The site on this Enterobacteriaceae lysozyme posed a mixed chemical problem. Its largely helical surface set acidic and basic side chains among aromatic and aliphatic ones, so a binder had to cover nonpolar groups without stranding charges away from water or a partner. The binder was a nanobody, and each candidate was made from the template, the best design up to that point. Every structure and every verdict on binding here came from computation, not from experiment.

Target sequence: MLNVERRLAACAPVEMPPRVYDALVSFTFNVGAGAACRSTLVSFIKRKQWPQACGQLTRWVYVNGVKNAGLENRRVREKAWCMKGLP

Starting nanobody: QVQLQESGGGTVQPGGSLKLSCSAAPEISSNIRSVGWFRQAPGQEREFVAGIYRFLDFTYYADSVKGRFTISRDNAMNAVYLQMNSVKAEDTAVYYCAASRFYGNYDREEDYKYWGQGTQVTVSS

The predicted pose of the binder on its target:
Amino acid sequence: MLNVERRLAACAPVEMPPRVYDALVSFTFNVGAGAACRSTLVSFIKRKQWPQACGQLTRWVYVNGVKNAGLENRRVREKAWCMKGLP
Amino acid sequence: QVQLQESGGGTVQPGGSLKLSCSAAPEISSNIRSVGWFRQAPGQEREFVAGIYRFLDFTYYADSVKGRFTISRDNAMNAVYLQMNSVKAEDTAVYYCAASRFYGNYDREEDYKYWGQGTQVTVSS
Repeated sequence: MLNVERRLAACAPVEMPPRVYDALVSFTFNVGAGAACRSTLVSFIKRKQWPQACGQLTRWVYVNGVKNAGLENRRVREKAWCMKGLP
Repeated sequence: QVQLQESGGGTVQPGGSLKLSCSAAPEISSNIRSVGWFRQAPGQEREFVAGIYRFLDFTYYADSVKGRFTISRDNAMNAVYLQMNSVKAEDTAVYYCAASRFYGNYDREEDYKYWGQGTQVTVSS
């Protein structure tokens, strides 16, 4: 877990709303820091485009090319939390 | 100045149960992202017992307590609980709750900024 937050601090060195951070950490823990740091989601984070970043979460719902219901449910919950934290 | 407050400590027989509580002042609790329970027996180093993260309720346990202890929280993270079942003599210790505004390493004392004063748990027949 420390590794995830340290890696995010390196690839997305911006202050963000607390709930956006919560959602980003949960996402990164699930998909891995490498994938997260290369994602369009984190590019929006770096530009402080919070609604667009939150919106990216629901694109990450596939395992080996097949949509996964568990991931879809997780992403919907993460997105809702992320959107509640917007200014 | 008390930042976190433990309660529920006391004496319990081997095999018995006890529930510890940890609460934070409202201005602190809104920013807490992780809570951990640590314990320290006389003459021993303080050790991690259990931890919980605010989002998605990820929980973690030391191997010595897995299956016997359960960490939980209320919906707002205002209070965190440690349910101790099937207690053993080796569970005798001062139990501390600790909290962080970050999702750091759950078992690393240095990652927790806020600490309680501790509550004594004594397992004796």

Residues are numbered sequentially along each chain, without an antibody numbering scheme, and all changes were made in the nanobody.

## Candidate 1: Y103W and D111E

Both changes fell in CDR3. Y103 lay against target E5, D22 and V25, with a hydrogen bond to D22 and a backbone hydrogen bond to E5, while D111 only grazed target L2. The candidate came out behind in the prediction. It could not be placed reliably on the target, so neither the larger ring nor the longer acid could be singled out.

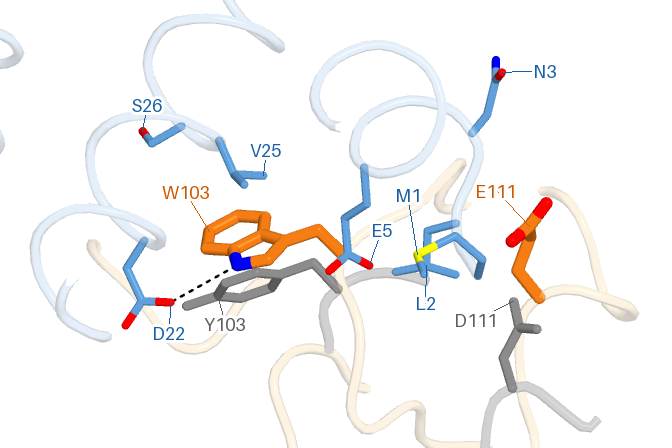
Y103W and D111E near target L2, E5, D22 and V25, with old side chains gray, new ones orange and target residues blue. Throughout, dashed lines are the polar contacts of just the one model drawn; only those that persist from model to model count as bonds in the text.

## Candidate 2: S34T, Y60G and D111W

Neither S34 in CDR1 nor Y60 in CDR2 had a lasting contact with the target, and D111 brushed its L2. Predicted affinity rose, and this candidate became the template.

None of the new residues held a steady contact, but the nanobody shifted. Its L56 left target R77 for V25 and S26, and its Y103 lost the backbone hydrogen bond to E5. The benefit was probably indirect, arising from how the loops sat, and could not be assigned to one change.

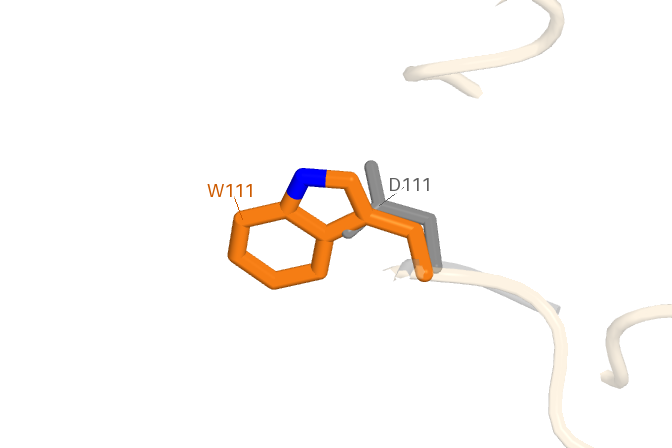
D111W, with the old binder laid onto the new pose and no target residue near enough to draw.

## Candidate 3: F55Y and L56I

In CDR2, F55 nestled among target D22, S26, R77, E78 and W81, while L56 rested on V25 and S26. The calculation strongly disfavored the pair and gave no dependable binding mode. An added hydroxyl or a branch moved nearer the backbone may have been too much for a closely fitted patch.

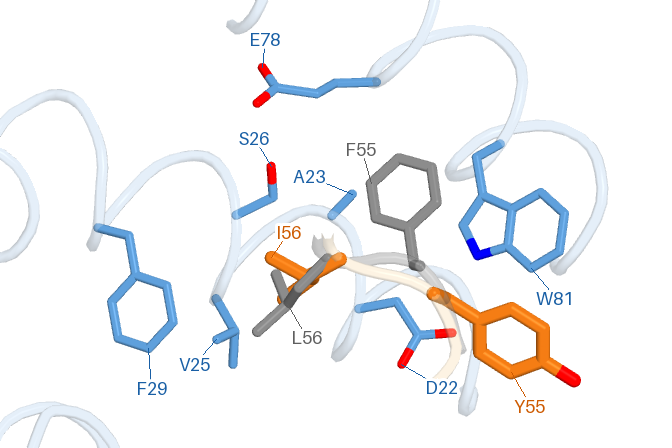
F55Y and L56I with target D22, V25, S26, F29 and W81.

## Candidate 4: Y53F, F102I and G104P

Y53 in CDR2 and G104 in CDR3 lightly touched target L2, and F102 in CDR3 had no regular partner. This was a much poorer predicted binder, with no settled position on the target. Proline forbids many backbone shapes open to glycine and may have distorted CDR3, although the other changes could have contributed.

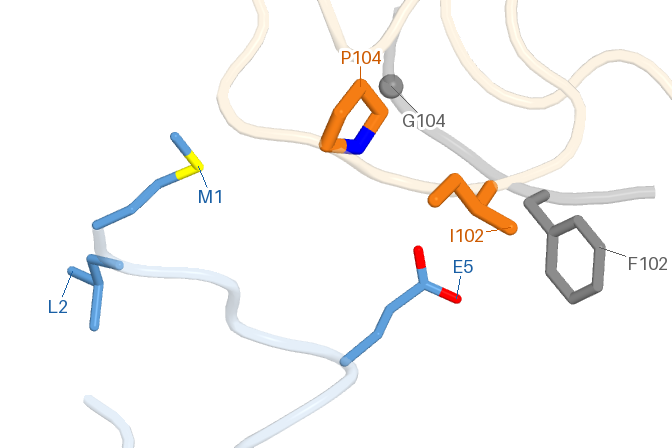
G104P and F102I with target M1, L2 and E5.

## Candidate 5: S30D

S30 in CDR1 made only glancing contact with target P18. With aspartate there, the candidate came out ahead in the prediction and was carried forward. D30 formed a salt bridge with target R19. As the sole change it earned the credit, most likely because it gave a nearby positive charge a partner.

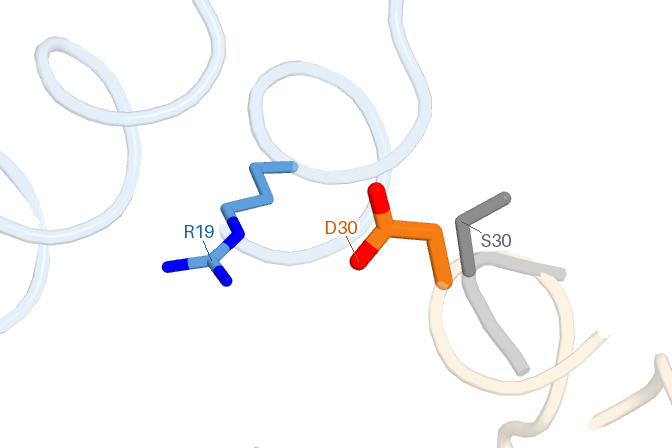
S30D with target R19.

## Candidate 6: D30S, R33K and F55L

In CDR1, D30 paired with target R19, and R33 lay on Y21 while forming a salt bridge with D22. F55 occupied the patch around target S26 and W81. Predicted affinity fell.

The R19 bridge vanished, and K33 kept a bridge to D22 but left Y21. L55 touched D22, S26 and W81 and made a backbone hydrogen bond to S26. Elsewhere, binder L56 reached target F29, binder D57 paired with target R74, and binder R54 lost its bridge to D22. Undoing the favorable S30D plausibly explained part of the decline.

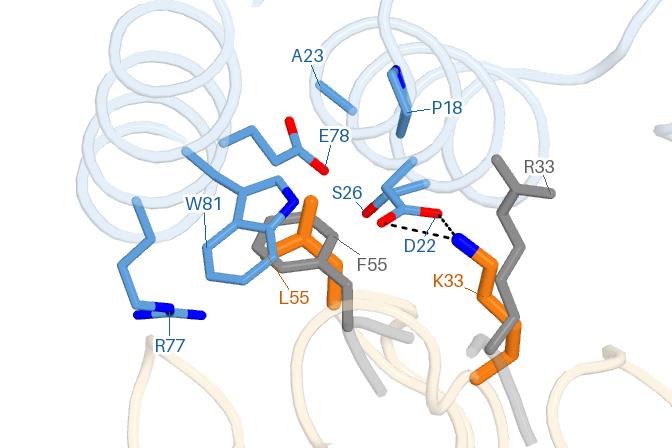
F55L and R33K with target P18, D22, S26 and W81.

## Candidate 7: L56Y

L56 sat against target V25 and S26. The tyrosine variant was expected to be a far weaker binder, and no trustworthy complex emerged. Its long, rigid side chain probably did not fit the space that leucine used.

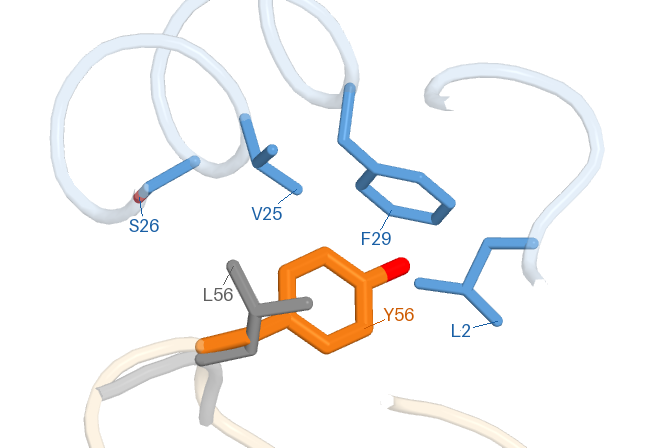
L56Y with target L2, V25, S26 and F29.

## Candidate 8: Y103K

In the template, Y103 leaned on target L2 and E5 and hydrogen-bonded to D22. Lysine put the candidate far behind in the prediction, without a well-defined pose. A positive charge might seem suited to these acidic neighbors, but it apparently could not replace a broad ring tipped with a hydroxyl.

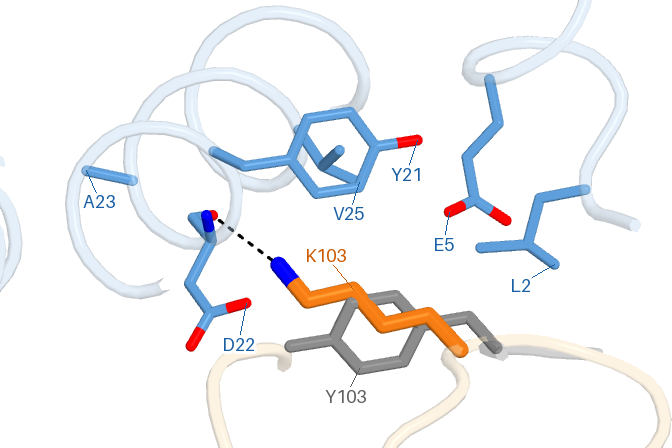
Y103K with target L2, E5, D22 and V25.

## Candidate 9: N105V

N105 in CDR3 skimmed target M1. The change was disfavored by the calculation. Valine touched M1 just as lightly, so the contacts did not explain the result.

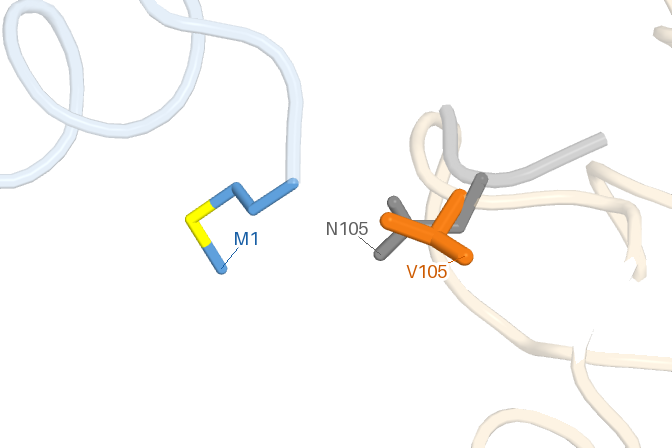
N105V with target M1.

## Candidate 10: N31Y and R54E

N31 in CDR1 scarcely reached target P18, whereas R54 in CDR2 formed a salt bridge with D22 and lay against W81. Predicted affinity fell sharply.

The nanobody moved, and although Y31 settled on P18, E54 held no steady contact and binder F55 lost target R77. Charge reversal near the acidic D22 was the likelier cause, though it was not tested alone.

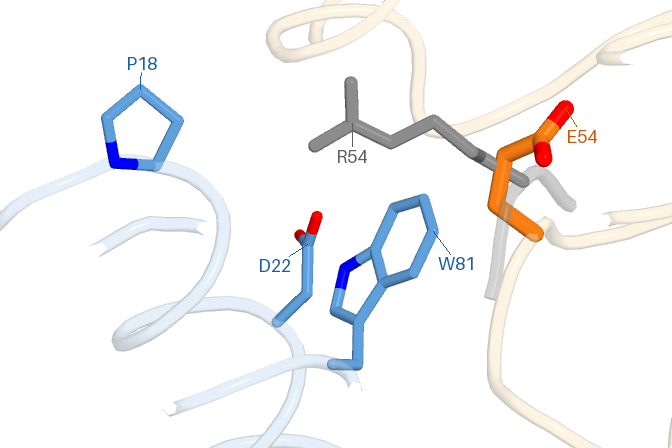
R54E with target P18, D22 and W81.

## Candidate 11: R33S, F55I and Y103R

These changes spanned all three CDRs, and each old residue touched target D22. R33 also met target Y21, F55 the patch around W81, and Y103 the side formed by L2 and E5. The result was a much poorer predicted binder that found no reliable placement. Disturbing so much of the packing around D22 at once probably left too little to position the nanobody.

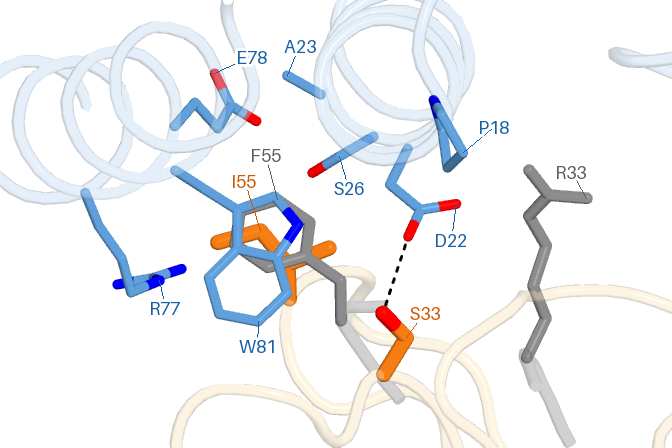
F55I and R33S with target P18, D22, S26 and W81.

## Candidate 12: S29A and F55L

S29 in CDR1 had no persistent contact, while F55 touched target D22, S26, R77, E78 and W81. The calculation strongly favored this candidate, which became the template.

A29 also stayed clear of the target. L55 gave up R77 and E78, kept the other neighbors and added a backbone hydrogen bond to S26. Binder L56 and F58 both gained target F29, although binder R54 lost its bridge to D22. The smaller leucine plausibly let CDR2 settle more closely, but a contribution from A29 could not be excluded. In candidate 6, the accompanying CDR1 changes may have masked such a benefit.

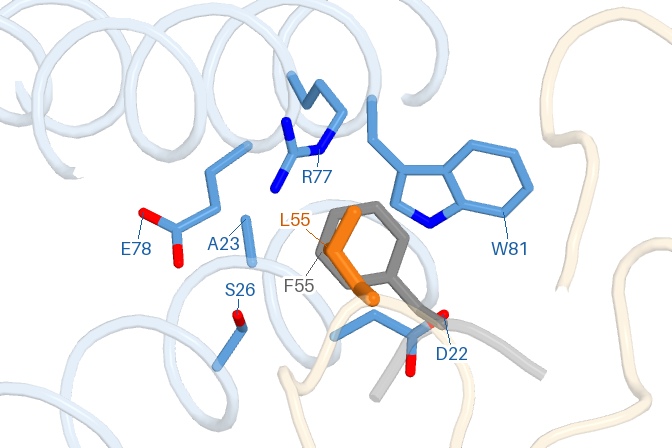
F55L with target D22, S26, R77, E78 and W81.

## Candidate 13: R54I and G104D

R54 now rested on target W81, and G104 grazed L2. The candidate came out far behind in the prediction, its position on the target uncertain. Isoleucine may have lacked the reach to cover W81, or aspartate may have strained CDR3 while bringing negative charge toward target E5.

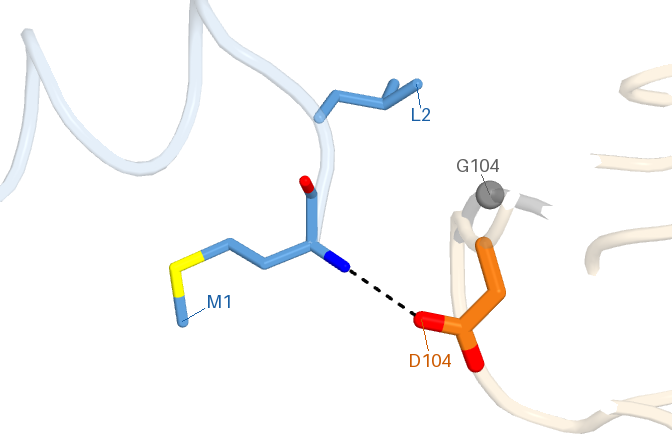
G104D with target M1 and L2.

## Candidate 14: L55F and Y103W

L55 contacted target D22, S26 and W81, with its backbone hydrogen bond to S26. Y103 lay against target L2, E5 and V25, hydrogen-bonded to D22, and shared a backbone-to-backbone hydrogen bond with M1. Predicted affinity dropped steeply.

W103 kept the packing but made neither hydrogen bond. F55 touched D22 and W81, with backbone hydrogen bonds to S26 and R74. Binder D30 gained target W81, but R33 lost target Y21 and F58 lost target F29. Both larger rings may have displaced neighboring contacts, and tryptophan also lacked the tyrosine hydroxyl.

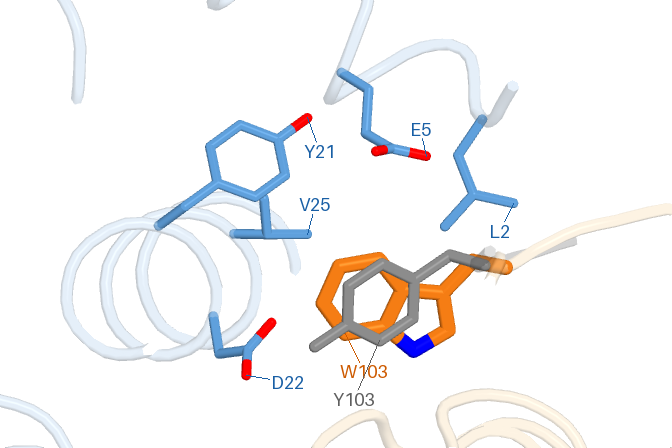
Y103W with target L2, E5, Y21, D22 and V25.

## Candidate 15: L55F and Y103R

The same positions changed again, L55 beside target S26 and W81, and Y103 among M1, L2, E5, D22 and V25. This design was expected to be a much weaker binder.

R103 kept the M1 backbone bond and formed salt bridges with E5 and D22, but lost V25. F55 lay against target A23, S26, E78 and W81 without the S26 hydrogen bond, and binder F58 again left F29. Salt bridges must repay the cost of shedding water, and these apparently could not offset what was lost at the two positions.

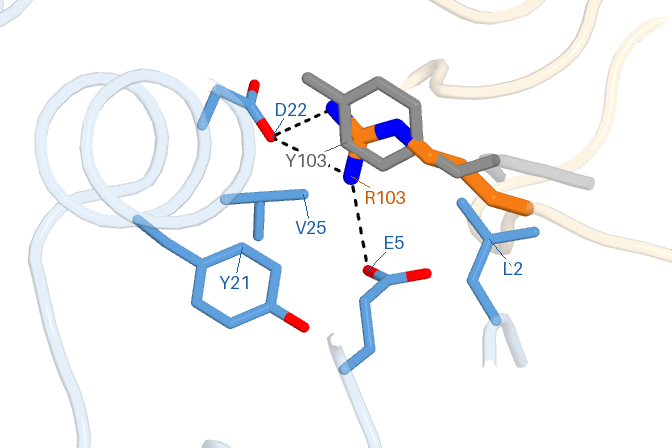
Y103R with target L2, E5, Y21, D22 and V25.

## Candidate 16: R54S and L55V

Both old residues touched target W81, and L55 also engaged D22 and S26. The pair was heavily disfavored by the calculation, which yielded no convincing complex. Shortening adjacent side chains probably left W81 poorly covered.

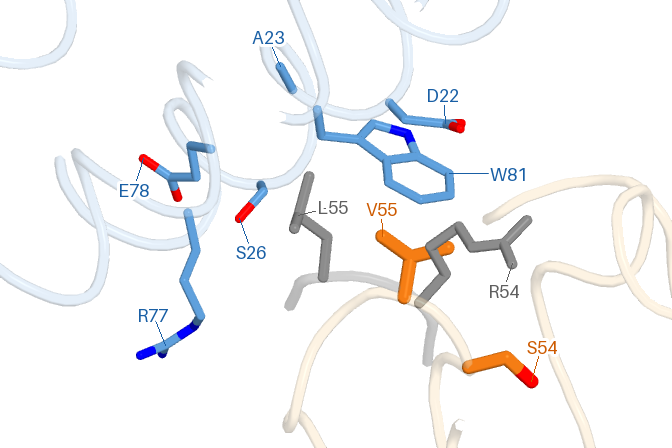
L55V and R54S with target D22, S26, R77 and W81.

## Candidate 17: F58W

F58 in CDR2 lay against target F29. Predicted affinity was essentially unchanged, and the template kept its phenylalanine. W58 met the same partner, suggesting that this position had room for a larger ring but gained nothing from it.

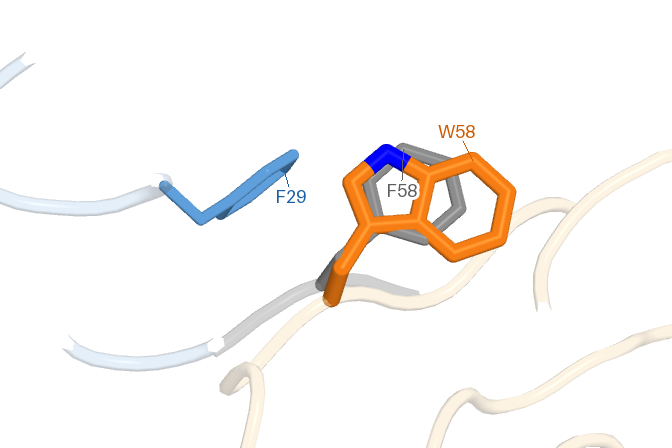
F58W with target F29.

## Candidate 18: Y103N

Y103 covered target L2, E5 and V25 and hydrogen-bonded to M1 and D22. Asparagine made a far poorer predicted binder, with no dependable pose. Although able to form hydrogen bonds, it was probably too short and polar to span this part of the site.

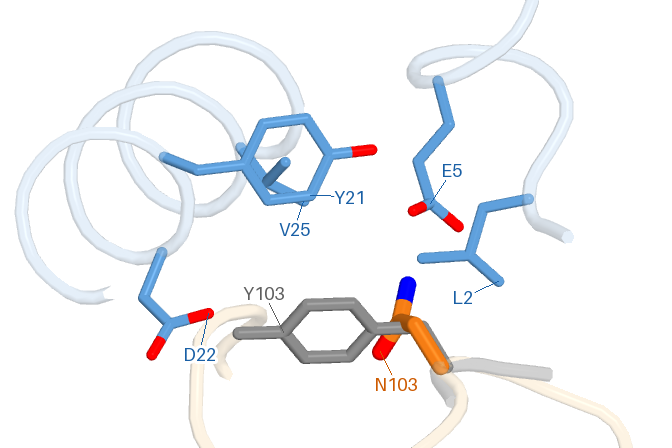
Y103N laid onto the earlier design's pose, with target L2, E5, D22 and V25.

## Candidate 19: R54Y, F58I and Y103V

R54 rested on target W81, F58 on F29, and Y103 between the target's N-terminus and D22. The candidate fell far behind in the prediction and could not be positioned with confidence. Losing Y103 may have sufficed, given the single changes there, but the other effects could not be separated.

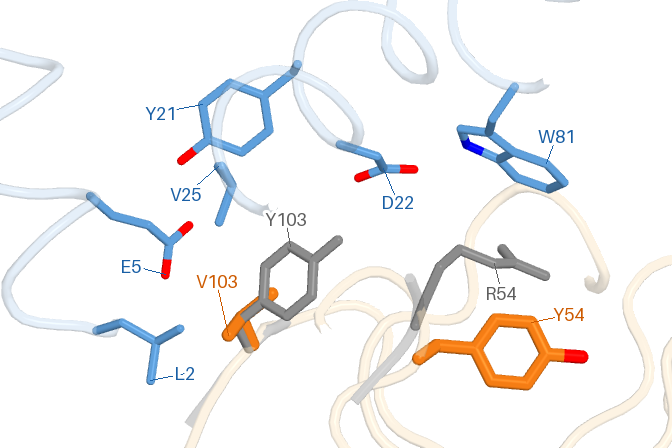
Y103V and R54Y laid onto the earlier design's pose, with target L2, E5, D22, V25 and W81.

## What the predictions favored

The best design was candidate 12, a far better predicted binder than the start. It carried S29A, S30D, S34T, F55L, Y60G and D111W.

Final nanobody: QVQLQESGGGTVQPGGSLKLSCSAAPEIADNIRTVGWFRQAPGQEREFVAGIYRLLDFTGYADSVKGRFTISRDNAMNAVYLQMNSVKAEDTAVYYCAASRFYGNYDREEWYKYWGQGTQVTVSS

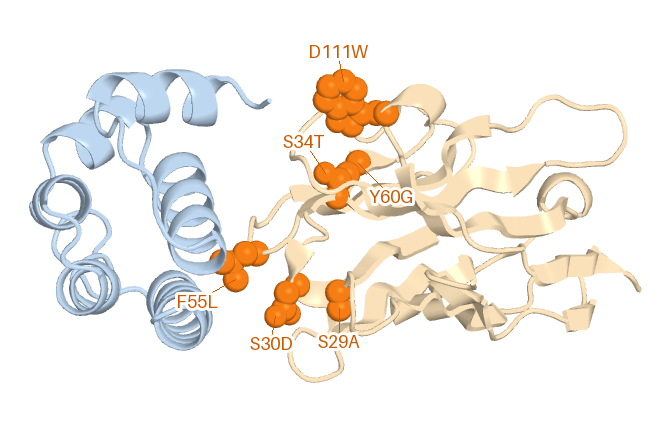
The whole final complex, with the target pale blue, the binder pale orange and side chains that differ from the start as orange spheres.

In CDR1, the predictions favored complementary charges: an aspartate at 30 for target R19, alongside the retained arginine at 33 that paired with D22 and covered Y21. In CDR3 they favored tyrosine at 103, which combined packing against target L2, E5 and V25 with hydrogen bonds to M1 and D22. Every candidate that replaced it came out behind.

In CDR2, the preferred design had leucines at 55 and 56 around target S26, a long arginine at 54 against W81, and tyrosine at 53 against L2. At 58, phenylalanine and tryptophan served about equally against target F29.

The calculations argued against tyrosine at 56 and valine at 105. On the weaker evidence of combined changes, they also disfavored an aromatic or beta-branched residue at 55, an acid or a short side chain at 54, and replacement of G104. Overall they rewarded a close fit, and a new salt bridge was favored where it could be added without giving up existing packing.